The target was a DUF1273 domain-containing protein from a Blastocatellia bacterium.

Target sequence: MSMFLNEIERPSEITPDFHNRIIVATGHRPQKCGGFSEGAQLLLKQIAIDWLAALRPRGAISGMALGWDTAIVEACLNLGLPYVACIPFRGQESQWPLHARRAYTNYIRHAANVIVCSPGEYAPNKMQIRNERMVDLALKNGPGPANALVLAMWDGTSGGTKNCLYYARTRIEAVNAWSDFTSRAALAA

Starting binder: MIKYFSEILDEEMESLIAFLYKHHPKLYDQFMIEVMDYAEKNQGKLNEDAVREMIEKYKRKSQ

Modelled complex:
């Protein structure tokens, strides 16, 4: 078991000691979360709503990628929660279809703050720079209380989600929604 | 300079993508995986002809 991963696996297991934190979102892109379809994203959104409703956070920080990051933003909008958009570089959405780019524009406009973490065009290292900036922001300059929590959607494998979790692991407690996702995805199949 | 996906596509192609999104979720998923993989391998730079070819491929698959 990871030193900082909590054993909570369902929103119903959240207790009041998790309330009023700043949520750092980290999780998989659609390829690992049931795909890119409208239905797949709606499932992620419902999961994010249930977890955030149980956590009752002061706000969230999202990296604004497709998948879990976007589901957290959608949940914040649904619940009336503030969020910070922490993007790796201007134009990360440039390769997305129009409906997704329009949604992204709306998410940026409604964010409590927008942070552009690196100048210039796409480069792979900018994703981890953004991940580290989100964690650092939650520890120092979040829009709420001093305590933070990582809300992850992580299947346990290497990649950007693991890198973000490991950067945070000695400083911010984490809860993983993955088991909840796989259970709900199995029922929808 | 970053080019948005819509800056290369005409209205018919955007309509096909929206149609796949709404009505053919498995094909839409395959298309998005292919486009995102292409974009990553090309450091976020899109070649207009390559994108058109991918869209035509999925147009044919949807028929």

Every structure and outcome here was computed, and none was measured.

The first design carried Glu40Lys, in the binder's second helix, and ranked worse than the start. Glu40 had only grazed the target's Tyr122, and with lysine the complex could not be placed with confidence. Reversing the charge near the target's Arg29 may have been unfavorable, though no contact showed this.

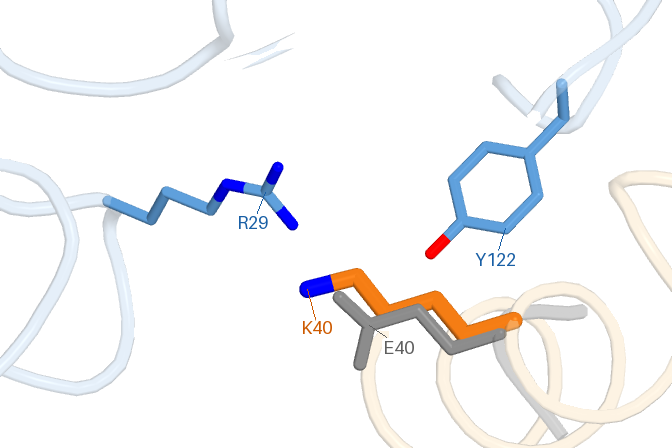
Glu40Lys laid onto the earlier pose near Arg29 and Tyr122, with the old side chain gray, the new one orange and target residues blue. Dashes in these pictures mark polar contacts in a single prediction; the description keeps to bonds found in a majority of the models.

Ile33His, also in the second helix, was predicted to bind far better and became the working design. Both side chains packed against the target's Phe36, and a few contacts elsewhere disappeared, including the salt bridge from binder Lys22 to target Glu38. A flat, polar ring may suit the spot beside Phe36 better than a branched hydrocarbon, but the contacts did not explain so large a gain.

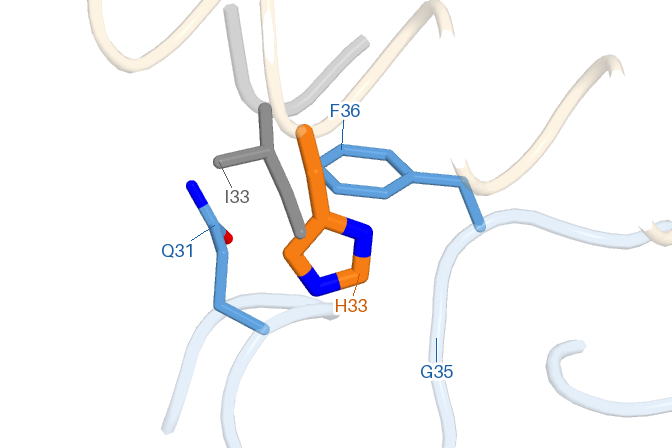
Ile33His with the target's Gln31, Gly35 and Phe36.

Pro25Gly, in the second helix, was paired with Leu46Ile, in the loop after it. The pair was predicted to be tolerated, ranking about level with the working design, and was not kept. Glycine brushed the target's Ser37 as proline had, and isoleucine took over leucine's packing on the target's Gln95. Gains and losses near the binder's N-terminus may have offset each other.

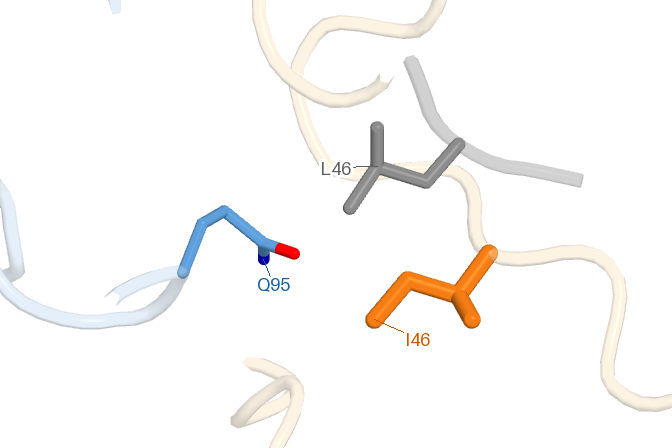
Leu46Ile with the target's Gln95.

Met32Tyr in the second helix, together with Gly44Leu in the following loop, scored far below the working design. Met32 had lain against the target's Phe36 and Pro97, while the backbone of Gly44 had hydrogen-bonded to the target's Gln95. The mutant had no reliable pose. A rigid ring might not fit where flexible methionine did, and leucine might strain a turn that suited glycine, so either could have been responsible.

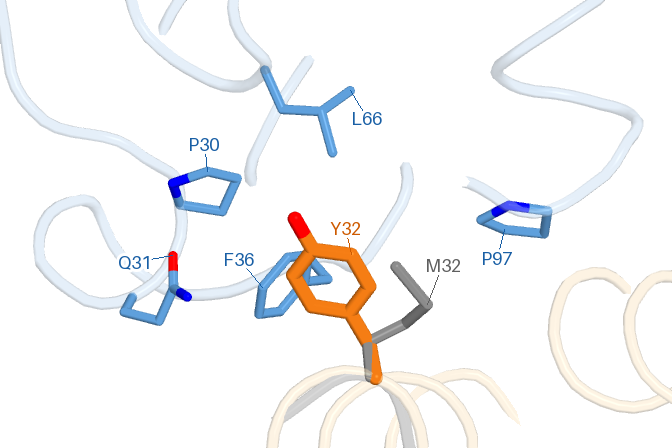
Met32Tyr laid onto the earlier pose, with the target's Pro30, Gln31, Phe36, Leu66 and Pro97.

For Val51Phe, in the third helix, the predicted effect was negative. Neither residue made lasting contact with the target. The cost was therefore probably indirect, perhaps because the larger ring disturbed the packing of the binder's own helices.

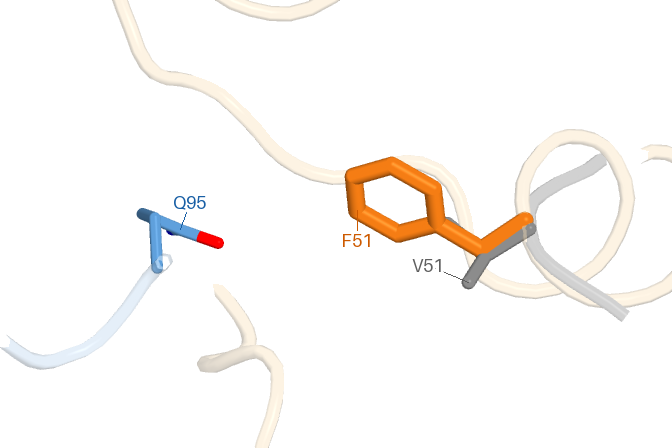
Val51Phe with the target's Gln95.

Met36Ile, in the second helix, was predicted to bind worse. Methionine had reached both Phe36 and Trp96 on the target, whereas isoleucine touched only Phe36. The two are similarly hydrophobic, so shape was the likely issue: a long, unbranched chain can reach an aromatic ring that a shorter, branched one misses.

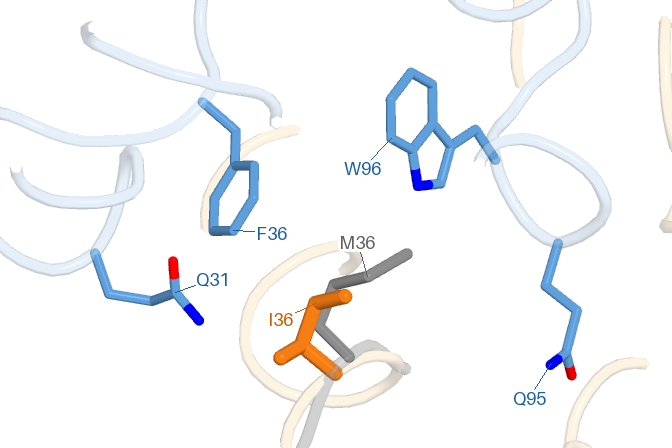
Met36Ile with the target's Gln31, Phe36, Gln95 and Trp96.

Leu46Ile, this time alone, ranked worse than the working design. The loop residue lost its packing on the target's Gln95, although binder Gln43 now rested against target Tyr122. Isoleucine had kept the Gln95 contact when paired with Pro25Gly, so its fit seemed to depend on its surroundings. In neither setting did it improve on leucine.

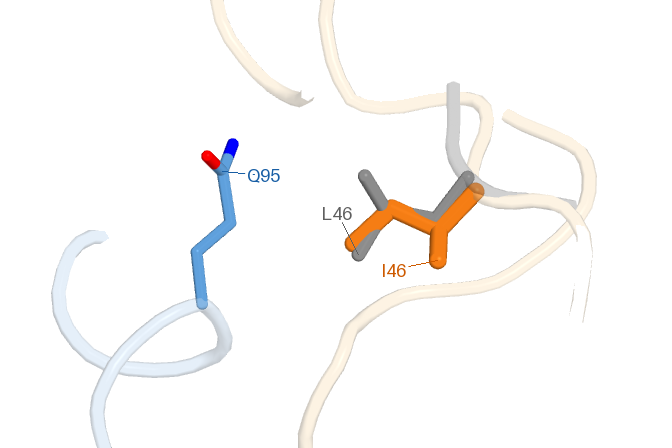
Leu46Ile with the target's Gln95.

Met32Tyr returned alongside the loop mutation Gln43Gly, and the combination was predicted to be very damaging. Gln43 had made only glancing contact with the target's Tyr122, while Met32 had packed on its Phe36 and Pro97. Again no trustworthy pose emerged. The repeat cast suspicion on the bulk of tyrosine at position 32, though that mutation was never tested alone.

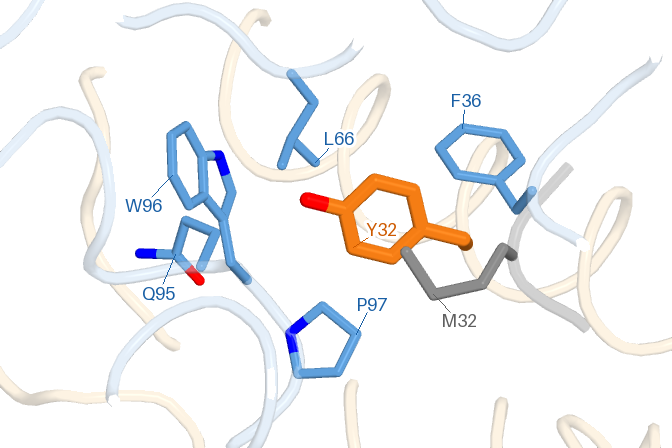
Met32Tyr with the target's Phe36, Leu66, Gln95, Trp96 and Pro97.

Tyr4Lys, in the N-terminal loop, scored about level with the working design and was set aside. Tyrosine had packed on the target's Ser94 and Gln95, but lysine found no steady partner, and the pose shifted. Binder Phe5 lost its hold on the target's Ser94, Gln95 and Trp96. In exchange, binder Asp10 formed a salt bridge with target Arg101, and binder Glu14 hydrogen-bonded to target His99. The first helix apparently made up for what the loop gave away.

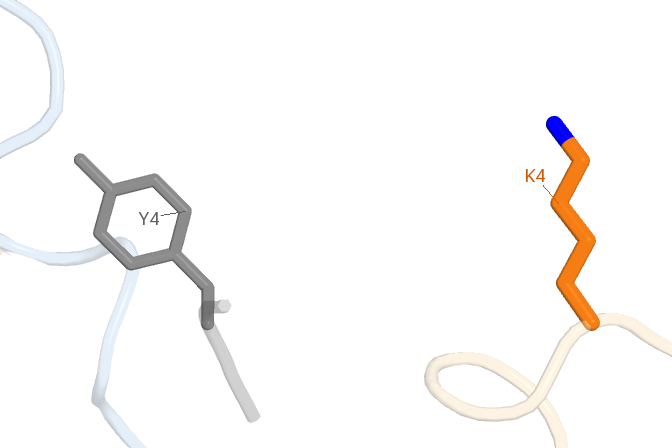
Tyr4Lys, with the old binder laid onto the new pose and no target residue close enough to draw.

Asp29Arg, in the second helix, ranked far worse. Aspartate had hydrogen-bonded to the backbone of the target's Phe36, and with arginine the docking became uncertain. A short carboxylate is well suited to accepting a hydrogen bond from a backbone amide, a job that a long, positive side chain probably could not take over.

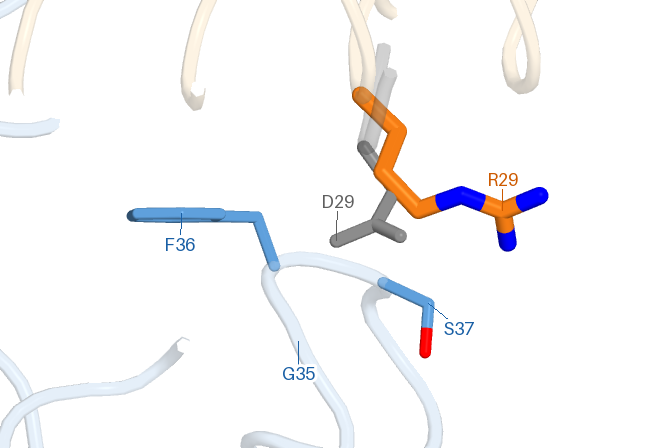
Asp29Arg with the target's Gly35, Phe36 and Ser37.

Tyr4Gln and Gln43Met, in separate loops, were together predicted to be highly advantageous, and this became the working design. Where tyrosine had packed on the target's Ser94 and Gln95, glutamine hydrogen-bonded to its Arg101. Where Gln43 had skimmed the target's Tyr122, methionine settled against Phe89, Tyr122 and Met127, a hydrophobic patch that plausibly suited a flexible, nonpolar chain.

The pose shifted too. Binder Ile2 met target Arg90, and binder Asp10 packed on target Leu98 and replaced Glu14 as the salt-bridge partner of target Arg101. Binder Phe5 lost its backbone bond to target Ser94. Since the mutations arrived together, the gain could not be assigned to either.

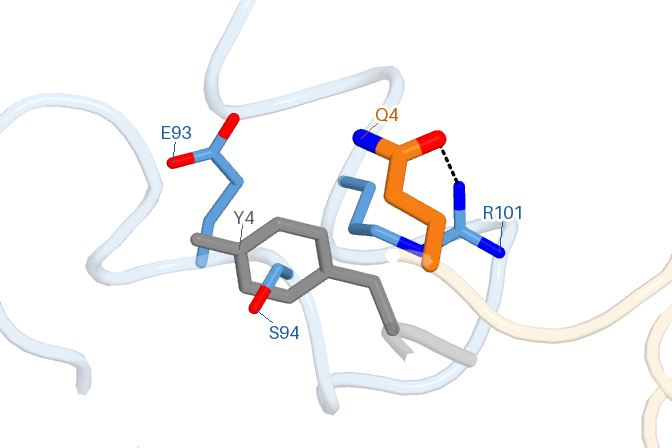
Tyr4Gln with the target's Glu93, Ser94 and Arg101, the old binder laid onto the new pose.

The predicted effect of Tyr28Ala with Asn42Asp, at opposite ends of the second helix, was negative. Tyr28 had packed on the target's Phe36 and hydrogen-bonded to its backbone. Alanine did neither, and the neighboring bond from binder Asp29 vanished as well. Position 42 kept its backbone hydrogen bond to the target's Gln95, making the missing tyrosine the likelier, though unproven, cause.

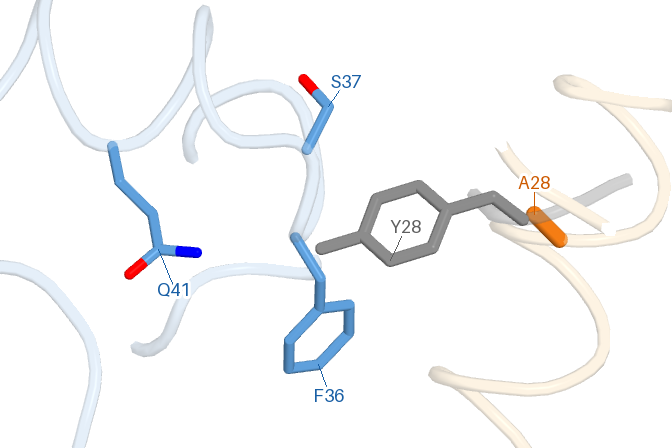
Tyr28Ala with the target's Phe36, Ser37 and Gln41.

Arg52Phe, in the third helix, was predicted to bind far worse. Neither side chain engaged the target steadily, yet binder Ile2, Phe5 and Asp10 lost their packing on target Arg90, Gln95 and Leu98, respectively. The arginine may have helped hold the binder's N-terminal region in place, but the interface contacts did not reveal how.

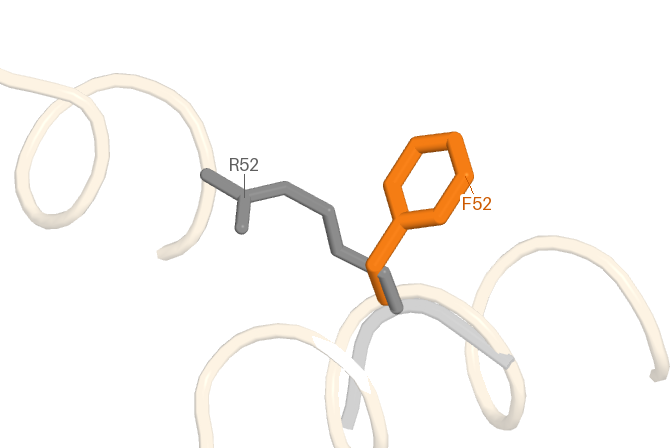
Arg52Phe, with no target residue close enough to draw.

Gln4His in the N-terminal loop, combined with Glu14Gln in the first helix, scored far below the working design. Histidine packed on the target's Ser94 and Arg101 without making glutamine's hydrogen bond. Glu14 had packed on the target's Leu98 and His99, hydrogen-bonding to the backbone of the former and to the latter, but Gln14 scarcely reached Leu98, and the pose moved. A neutral amide is a weaker acceptor than a carboxylate, which may have mattered, although either mutation could have driven the loss.

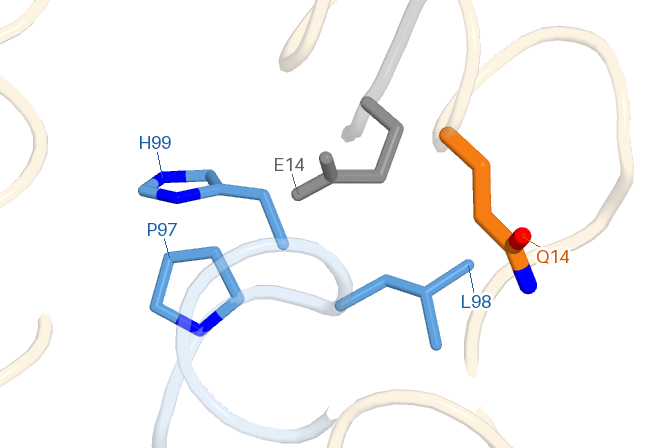
Glu14Gln with the target's Pro97, Leu98 and His99.

Gln4Tyr, with Gln63Ser at the C-terminus, ranked far worse. The restored tyrosine packed on the target's Ser94 instead of bonding to Arg101, while position 63 had no steady target contact either way. The pose shifted, and binder Ile2 and Asp10 lost their target partners. Asp10 had paired with the target's Arg101 when position 4 was lysine or glutamine, so tyrosine may have favored a different seating of the binder. A contribution from Gln63Ser could not be excluded.

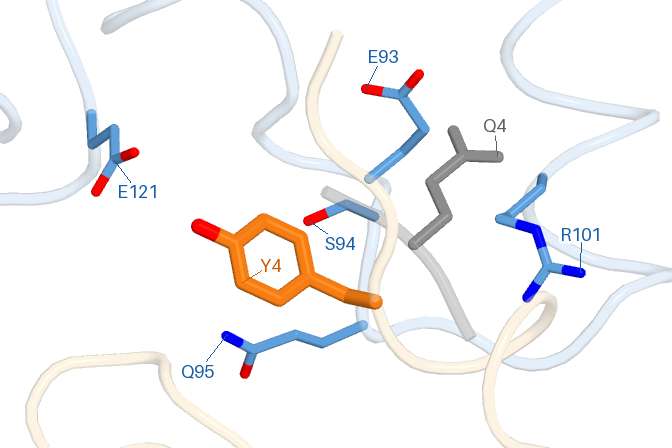
Gln4Tyr with the target's Glu93, Ser94, Gln95, Arg101 and Glu121.

Met43Gln and Lys45Asp, both in the loop after the second helix, were predicted to be strongly damaging. Glutamine gave up the target's Phe89 and Met127 and hardly touched Tyr122, while aspartate lost lysine's faint contact with the target's Gln95. The binder shifted, breaking the salt bridge from its Asp10 to target Arg101. Both the lost hydrophobic packing and the reversed charge could have contributed.

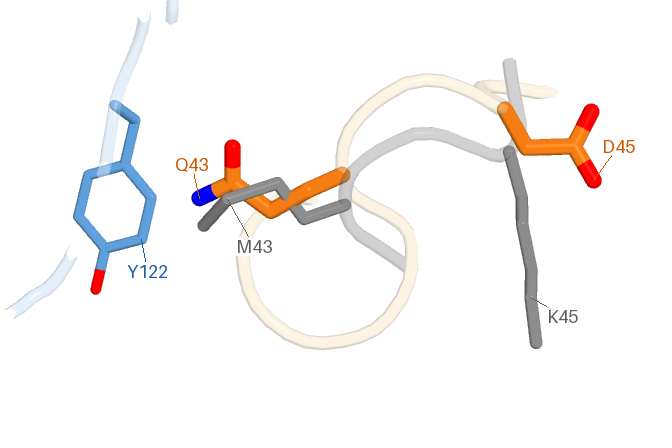
Met43Gln and Lys45Asp with the target's Tyr122, the old binder laid onto the new pose.

Met43Gln paired with Gln63Ser was predicted to bind worse. Glutamine still packed on the target's Tyr122 but missed Phe89 and Met127, and binder Glu40 lost its packing on target Arg29. Position 63 again stayed clear of the target. Both designs that removed Met43 had fallen behind, consistent with a preference for a nonpolar chain there, though each carried another mutation.

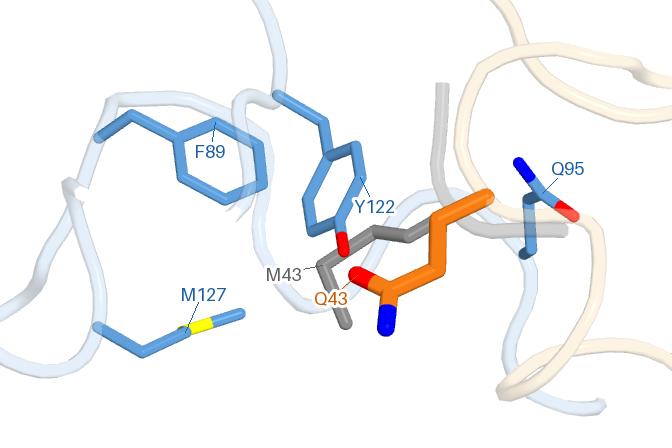
Met43Gln with the target's Phe89, Gln95, Tyr122 and Met127.

The best design overall carried Tyr4Gln, Ile33His and Gln43Met. It ranked far better than the start, and its interface was predicted with confidence.

Final binder: MIKQFSEILDEEMESLIAFLYKHHPKLYDQFMHEVMDYAEKNMGKLNEDAVREMIEKYKRKSQ

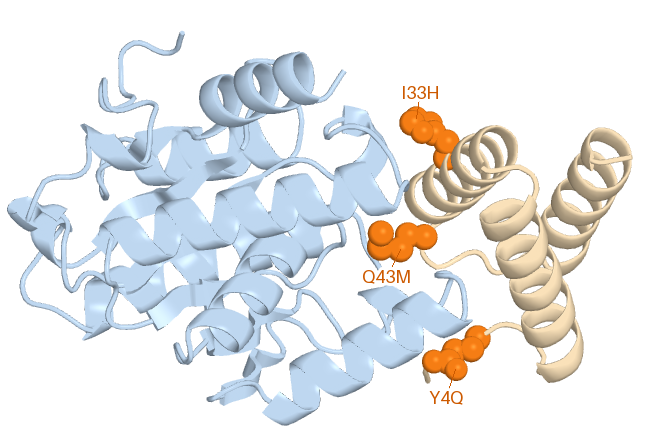
The whole final complex, with the target pale blue, the binder pale orange and the side chains that differ from the start as orange spheres.

The predictions favored a binder whose second helix covered the target's Phe36, Trp96 and Pro97. That meant flexible methionines at binder positions 32 and 36, histidine at 33 against the target's Phe36 and Gln31, and Tyr28 and Asp29 hydrogen-bonding to the Phe36 backbone. Just beyond that helix, they favored a long nonpolar side chain at 43 for the target's Phe89, Tyr122 and Met127.

Around this core, the preferred binder residues were polar and mostly acidic: Gln4 and Asp10 for the target's Arg101, Glu14 for its Leu98 backbone and His99, and Glu40 for its Arg29. The predictions argued against positive charge at binder positions 29 and 40, isoleucine at 36 or 46, and phenylalanine at 51 or 52, even though those last positions made no steady target contact. More tentatively, because the mutations came in pairs, they also disfavored tyrosine at 32, alanine at 28, glutamine at 14, and an aromatic ring at 4 once Met43 was in place.